Reshaping a nanobody against a cyanobacterial HNH endonuclease

The starting design is a nanobody that sits against a largely helical patch of an HNH endonuclease from Cyanophyceae, using all three CDR loops and part of its framework. Every structure and binding outcome here is computed rather than measured.

Target sequence: MPMQRERYPDDWDAIALQIKTEAGWKCQECGRECRRSGETLSDFIDRVVTETPSQLLDEIIDKPARFILTVAHLNHIPEDCRRENLKALCSVCHCRYDLKAMARKKRLKREYHGQQRLFDLDN

Starting nanobody: QVQLQESGGGLVQPGGSLRLSCIASGRTSSIYILGWFRQVPGKERTFVSGIRWSDGSPYYVNSVKGRFTISRDRAKNTVYLQMNSLKPEDTAVYYCAAIVLEPLKLYWGQGTQVTVSS

A model of the two together, with the target as the first chain:
Amino acid sequence: MPMQRERYPDDWDAIALQIKTEAGWKCQECGRECRRSGETLSDFIDRVVTETPSQLLDEIIDKPARFILTVAHLNHIPEDCRRENLKALCSVCHCRYDLKAMARKKRLKREYHGQQRLFDLDN
Amino acid sequence: QVQLQESGGGLVQPGGSLRLSCIASGRTSSIYILGWFRQVPGKERTFVSGIRWSDGSPYYVNSVKGRFTISRDRAKNTVYLQMNSLKPEDTAVYYCAAIVLEPLKLYWGQGTQVTVSS
Repeated sequence: MPMQRERYPDDWDAIALQIKTEAGWKCQECGRECRRSGETLSDFIDRVVTETPSQLLDEIIDKPARFILTVAHLNHIPEDCRRENLKALCSVCHCRYDLKAMARKKRLKREYHGQQRLFDLDN
Repeated sequence: QVQLQESGGGLVQPGGSLRLSCIASGRTSSIYILGWFRQVPGKERTFVSGIRWSDGSPYYVNSVKGRFTISRDRAKNTVYLQMNSLKPEDTAVYYCAAIVLEPLKLYWGQGTQVTVSS
């Protein structure tokens, strides 16, 4: 989903950074360690290598984008930046959360023949 | 490519000692961390100890601190793991591992069995 920046508050970057920092740079769904803002991949490996199983280390190397922490709006409304509506999710969990919401919206549209507006949140 | 060759595993009683060696060959100039992981059957390989090759800084998992000592011979591209005060919980296959940069990759040796039993 492309980012609709005009729907986000002017201070969104600061809000998102606060949420990620309060989450300890870990995904709040699966618990995976994520890269901090400004951290190189080698610095990230230095930080996590002693606690990272080999299969996860292979994934860090092969698919590093999976270890980027993002902030999801739980109701998919970008204007709603209340703390209880925001969750720090790795890109994998964020994508899964969005796909579940899309599948629910498609089912509801099919049941009621097409007036339900699809709400998009991303980036 | 980096190739890794381990040696030094074996059977030892609790409280005993072993010394593992790992020789790195190939494109060794890009090695970032050289060290050891271990694997118990049915579980993933987990970090044990390693050396950051640029400055020799050692890393240890908490469970081995004070008992294991990692060292290196830079001229031979060799890392050593001195394992003292061995416990049955240290029983595993020990793999030499190299994390290299540019590109970032992880290389493995073939493993050497360490068995600590009474």

Numbering runs sequentially along each chain, not by an antibody scheme. The nanobody's Tyr32 (CDR1), Arg52 and Tyr59 (both CDR2) converge on target Asp46. In CDR3, Leu104 covers target Leu41, Ile45 and Ile61, while Leu106 meets Leu57. Framework residues Phe37, Glu44, Arg45, Phe47 and Trp108 line the target between Val49 and Leu57.

Each step swaps nanobody residues in the baseline, meaning the best design so far.

The first step is Ile33Val in CDR1, where isoleucine grazes target Asp46. Predicted engagement is reduced relative to the baseline, and the variant has no reliable placement. So light a contact hardly explains this, though a shorter side chain may support the loop less well.

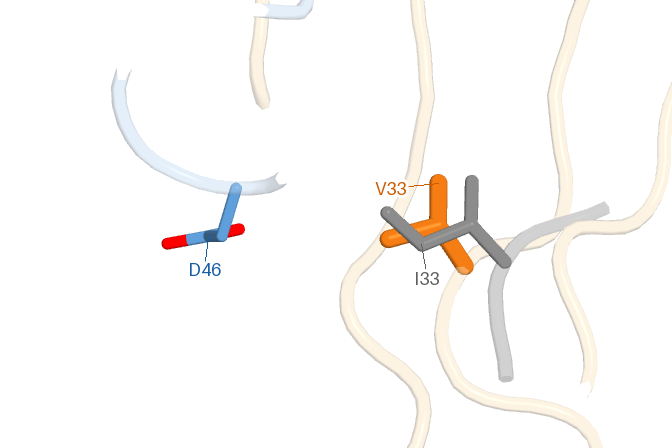
Ile33Val near target Asp46, with the old side chain gray, the new one orange and target residues blue. In every panel, a dashed line is a polar contact in that particular model; the description keeps to bonds found in a majority of the models.

Ile99Thr changes a CDR3 residue that brushes target Ile45, Val49 and Leu57. The consequence for complex formation is a large predicted loss, with no trustworthy arrangement. A smaller, polar side chain probably suits these hydrophobic neighbors poorly.

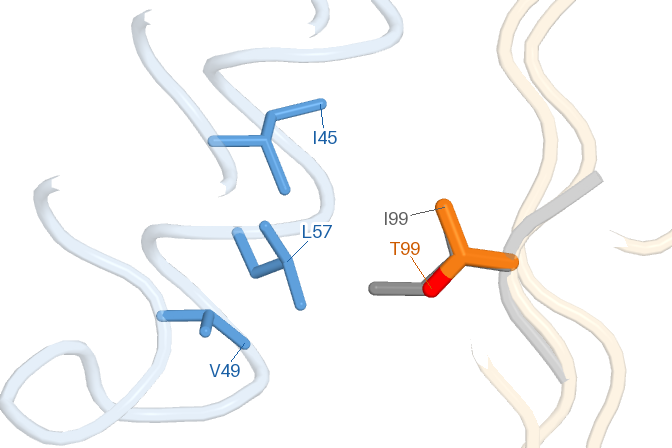
Ile99Thr, overlaid on the earlier pose, with target Ile45, Val49 and Leu57.

Ile33Met returns to the isoleucine at the edge of target Asp46. This swap leaves the modelled interaction essentially alone, and Ile33 stays. Methionine makes the same faint contact, so the position may need bulk more than a particular shape.

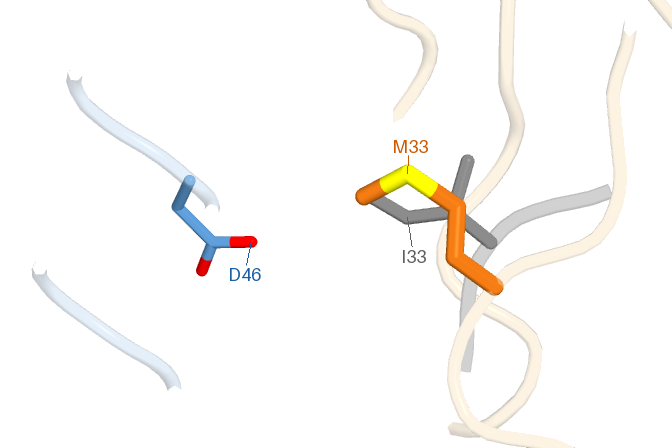
Ile33Met beside target Asp46.

Tyr32Glu+Leu104Ile alters two sites. The tyrosine rests on target Ser42 and Asp46, hydrogen bonding to the latter, and the leucine covers Leu41, Ile45 and Ile61. Against the baseline, predicted binding is much weaker, and the complex is poorly defined. Glutamate could repel Asp46, but this step cannot separate the swaps.

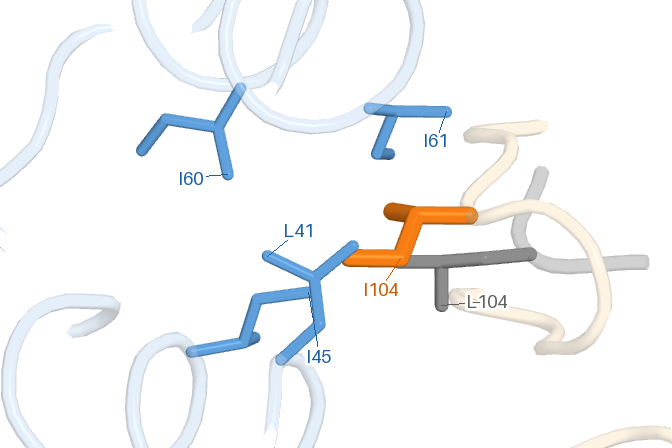
Leu104Ile, overlaid on the earlier pose, with target Leu41, Ile45, Ile60 and Ile61.

Tyr59Phe+Ile99Pro replaces a tyrosine that hydrogen bonds to target Asp46 and the isoleucine near Ile45, Val49 and Leu57. The nanobody is now expected to bind far less readily and finds no convincing position. Either the missing hydroxyl or proline's constraint on the backbone could be responsible.

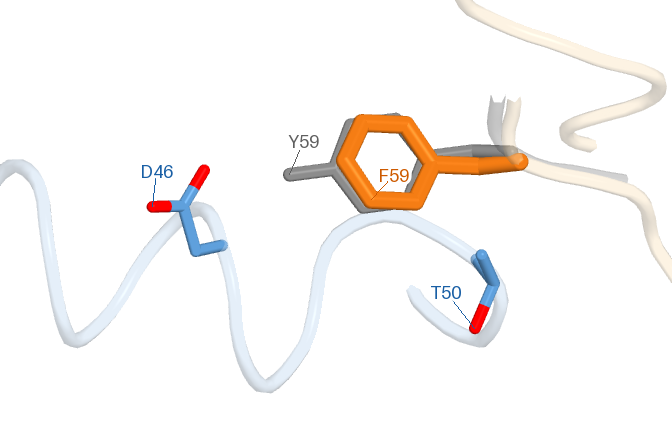
Tyr59Phe, overlaid on the earlier pose, with target Asp46 and Thr50.

Arg52Lys changes the CDR2 residue that forms a salt bridge with target Asp46. Predicted engagement improves, and this variant becomes the baseline. Lysine keeps the positive charge and the salt bridge, so the contacts offer no clear reason for the gain.

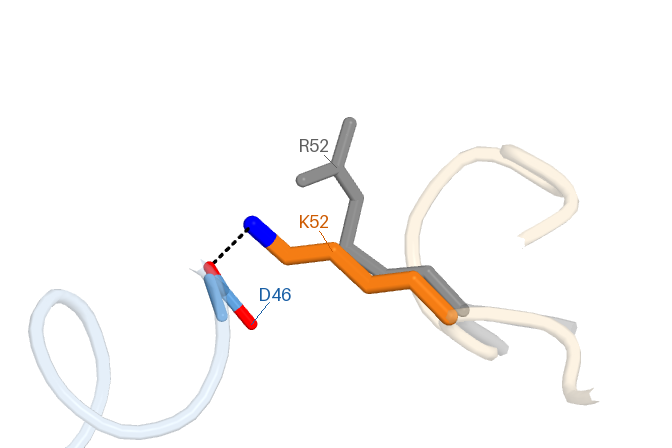
Arg52Lys beside target Asp46.

Tyr32Ala removes a ring that lies against target Ser42 and Asp46. In this baseline, the tyrosine hydrogen bonds to both Asp46 and the Ser42 backbone. The computed result is a large loss, with no dependable pose. Alanine is probably too small to cover this part of the helix.

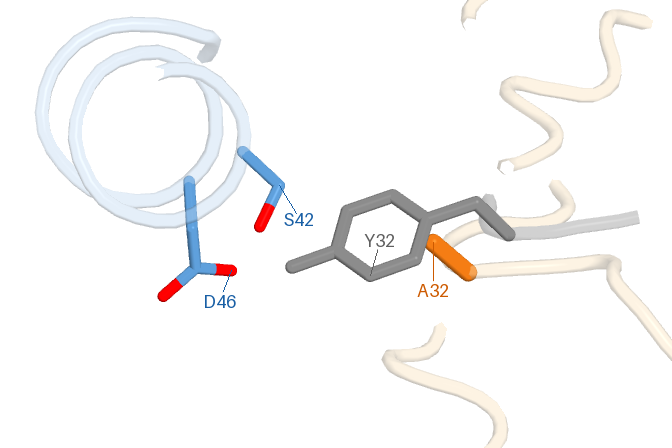
Tyr32Ala with target Ser42 and Asp46.

Lys105Val alters a CDR3 residue that only skims target Ile61. The swap greatly weakens the predicted interaction and leaves the placement uncertain. That marginal contact does not explain the result, although a branched residue might change the loop's shape.

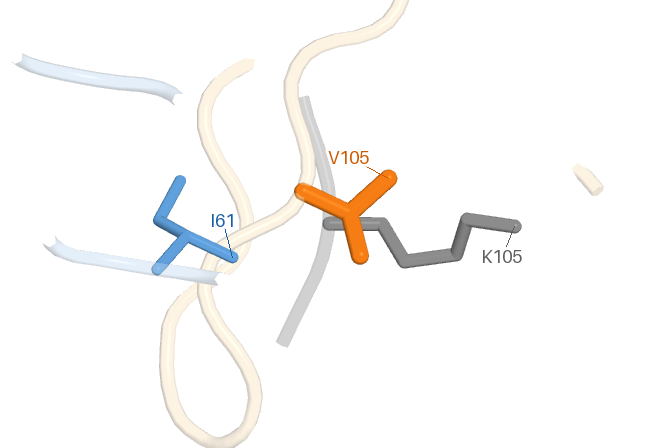
Lys105Val, overlaid on the earlier pose, with target Ile61.

Tyr32Phe takes the hydroxyl off the tyrosine that hydrogen bonds to target Ser42 and Asp46. Predicted binding is much stronger, and the swap joins Lys52 in the baseline. The hydrogen bonds disappear, as does nanobody Phe37's contact with target Ser54, but the ring now touches Ile45 as well as Ser42 and Asp46. The ring seems to be what matters, and the hydroxyl may have cost more to bury than its bonds repaid.

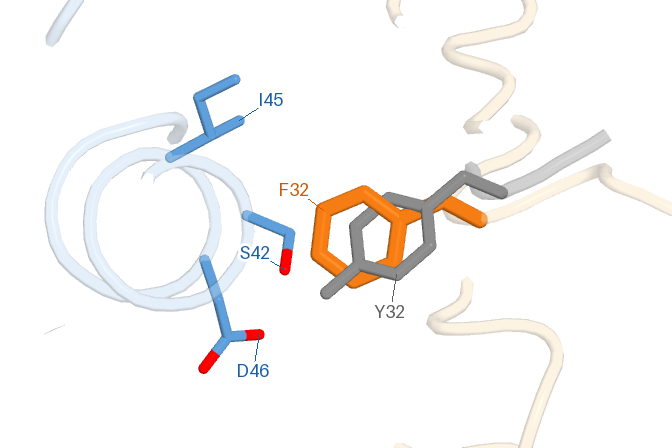
Tyr32Phe with target Ser42, Ile45 and Asp46.

Leu106Ile rearranges the CDR3 side chain that rests on target Leu57. The nanobody is predicted to bind less readily. Isoleucine meets Ile61 instead, and nanobody Ile99 also loses its contact with Leu57. Moving the branch point apparently leaves that target leucine less well covered.

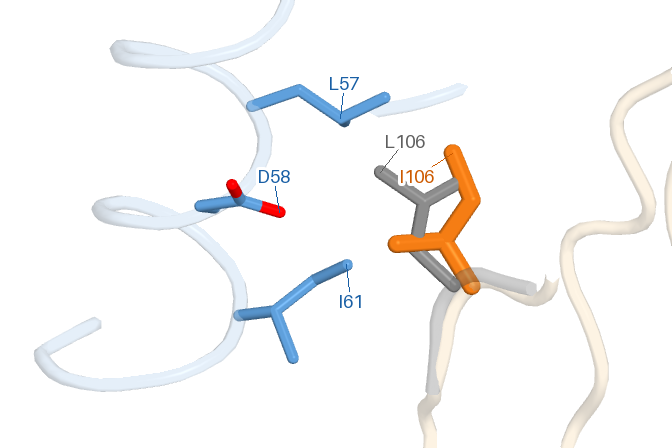
Leu106Ile with target Leu57, Asp58 and Ile61.

Phe32Glu puts an acid in place of the ring covering target Ser42, Ile45 and Asp46. Modelled engagement is sharply reduced, and no credible complex emerges. Losing the ring while bringing negative charge toward Asp46 is the likely cause, and it could also account for the earlier Tyr32Glu+Leu104Ile result.

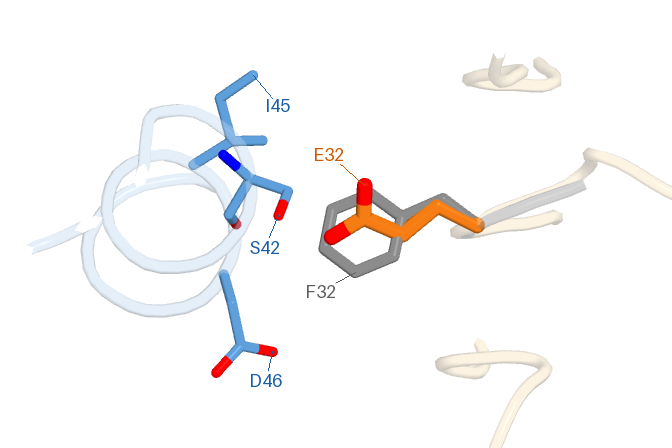
Phe32Glu, overlaid on the earlier pose, with target Ser42, Ile45 and Asp46.

Phe32Leu exchanges that same ring, on target Ser42, Ile45 and Asp46, for an aliphatic group. The outcome is a large predicted loss. Leucine reaches only Ser42, and nanobody Tyr59 loses its hydrogen bond to Asp46. Contacts gained from nanobody Ile33 to target Val49 and from Phe37 to Ser54 do not compensate. Hydrophobicity alone seems insufficient without a broad, flat face.

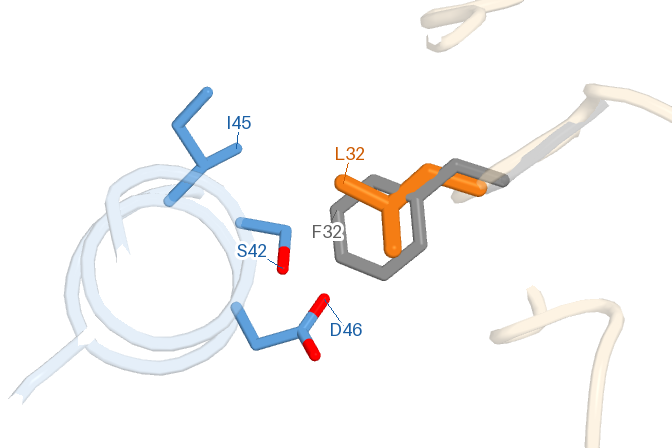
Phe32Leu with target Ser42, Ile45 and Asp46.

Tyr59Trp enlarges a residue that now lies against target Asp46 and Thr50 while hydrogen bonding to Asp46. The swap severely weakens the computed interaction, leaving the pose unresolved. The rigid indole may be too bulky, or unable to aim its hydrogen bond donor at the aspartate.

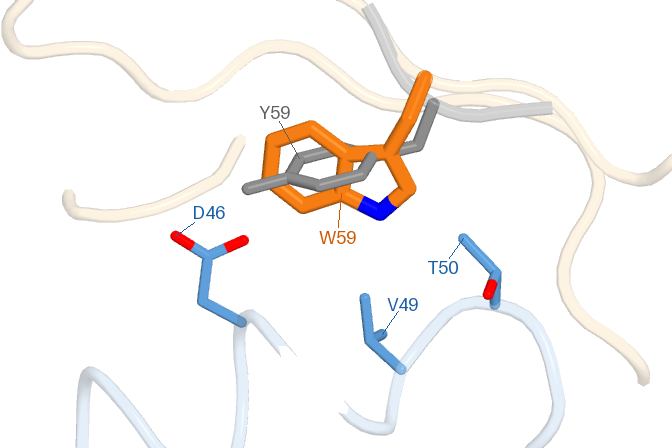
Tyr59Trp with target Asp46, Val49 and Thr50.

Lys52Arg reverses an earlier swap, replacing a lysine that touches target Asp46 and pairs with its charge. Predicted binding is roughly equivalent, so Lys52 stays. Arginine also makes the salt bridge. Lysine's earlier advantage does not reappear alongside Phe32, suggesting that either cation can serve here.

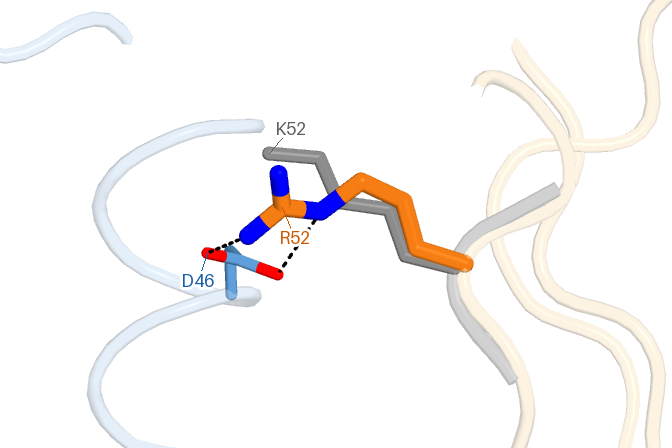
Lys52Arg beside target Asp46.

Tyr59Arg+Leu104Ile changes the tyrosine on target Asp46 and Thr50 together with the leucine on Leu41, Ile45 and Ile61. The nanobody is expected to bind more readily, and both swaps enter the baseline. Arg59 forms a salt bridge with Asp46 and still touches Thr50, while Ile104 adds Ser42 to the leucine's contacts. Elsewhere, nanobody Ile33 settles against target Asp46, Phe32 leaves Ile45, and Ile99 leaves Leu57. Added charge pairing and altered packing are both plausible causes, and neither swap can be credited alone.

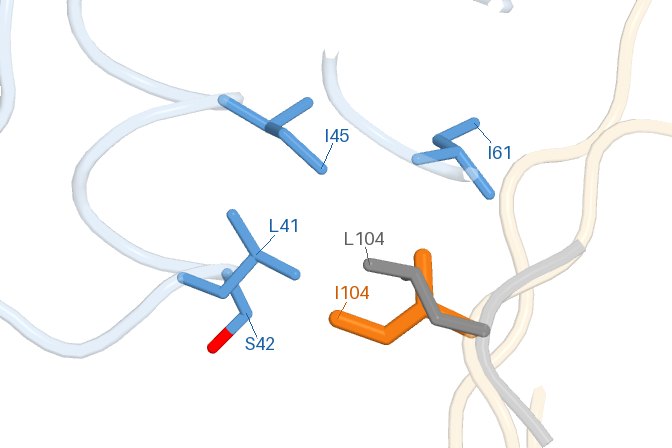
Leu104Ile with target Leu41, Ser42, Ile45 and Ile61.

Ile104Val shortens the side chain spanning target Leu41, Ser42, Ile45 and Ile61. Predicted engagement is comparable to the baseline, which keeps Ile104. Valine retains only Leu41 and Ile61, suggesting that partial coverage of this patch is enough.

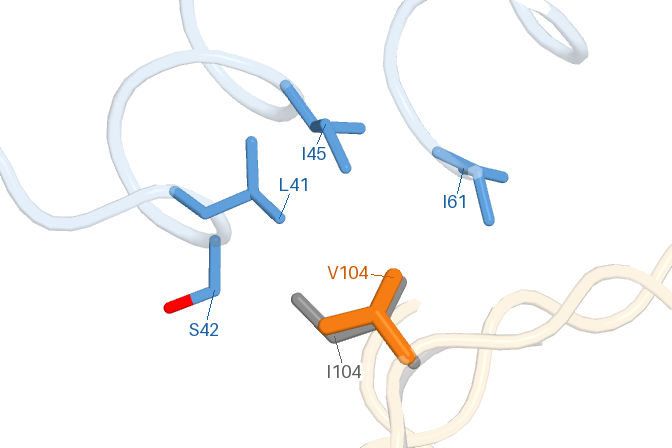
Ile104Val with target Leu41, Ser42, Ile45 and Ile61.

Arg59Lys replaces the arginine that pairs with target Asp46 and touches Thr50. It makes no appreciable difference to computed complex formation, and Arg59 stays. Lysine preserves both interactions, reaches Val49 and hydrogen bonds to the Asp46 backbone. Nanobody Lys52 and Ile99 regain packing against target Asp46 and Leu57, respectively, while Ile33 withdraws from Asp46. The shared positive charge probably matters more than these details.

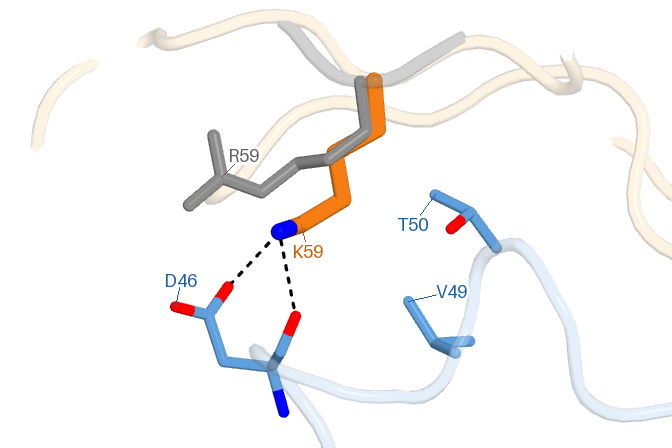
Arg59Lys with target Asp46, Val49 and Thr50.

Ile104Met puts a flexible chain in place of the isoleucine on target Leu41, Ser42, Ile45 and Ile61. The predicted interaction is about unchanged, and Ile104 is kept. Methionine reaches the same residues, so this patch appears to accept several hydrophobic shapes.

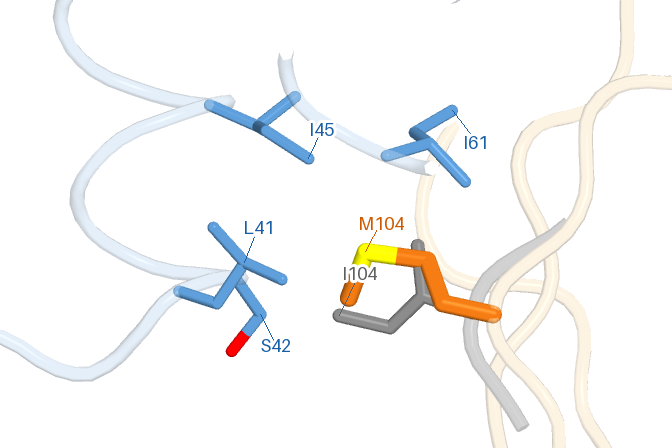
Ile104Met with target Leu41, Ser42, Ile45 and Ile61.

The best design overall carries Tyr32Phe+Arg52Lys+Tyr59Arg+Leu104Ile. It is predicted to bind far better than the starting nanobody, and its interface is modelled with confidence.

Final nanobody: QVQLQESGGGLVQPGGSLRLSCIASGRTSSIFILGWFRQVPGKERTFVSGIKWSDGSPRYVNSVKGRFTISRDRAKNTVYLQMNSLKPEDTAVYYCAAIVLEPIKLYWGQGTQVTVSS

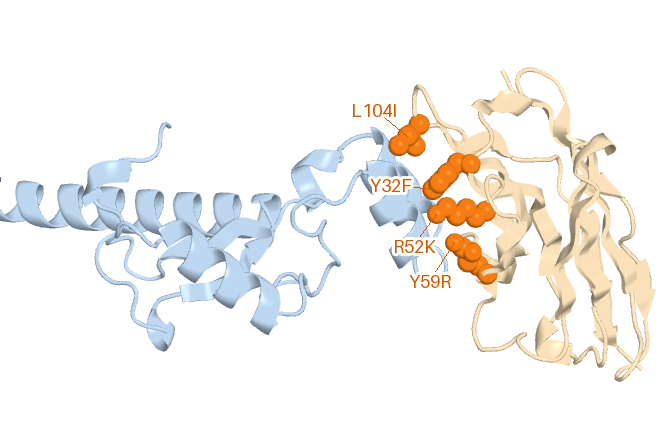
The whole final complex, with the target pale blue, the nanobody pale orange and side chains that differ from the start as orange spheres.

Against this target, the predictions favor a binder that surrounds Asp46 with positive charge and covers the neighboring helical surface with nonpolar groups. Nanobody position 32 is the most demanding of those explored: phenylalanine is preferred over tyrosine, while alanine, leucine and glutamate fare badly. Positions 52 and 59 can each use lysine or arginine to pair with target Asp46, but tryptophan at 59 is disfavored. Position 104 accepts isoleucine, valine or methionine against target Leu41 and Ile61, whereas position 106 prefers leucine to isoleucine for covering Leu57.

The predictions also favor keeping isoleucine or methionine at nanobody position 33, isoleucine at 99 and lysine at 105, since shrinking these side chains is costly despite their light contacts. Framework residues Phe37, Glu44, Arg45, Phe47 and Trp108 complete the modelled interface, including backbone hydrogen bonding between nanobody Arg45 and target Ser54, but were never varied, so their preferences remain untested.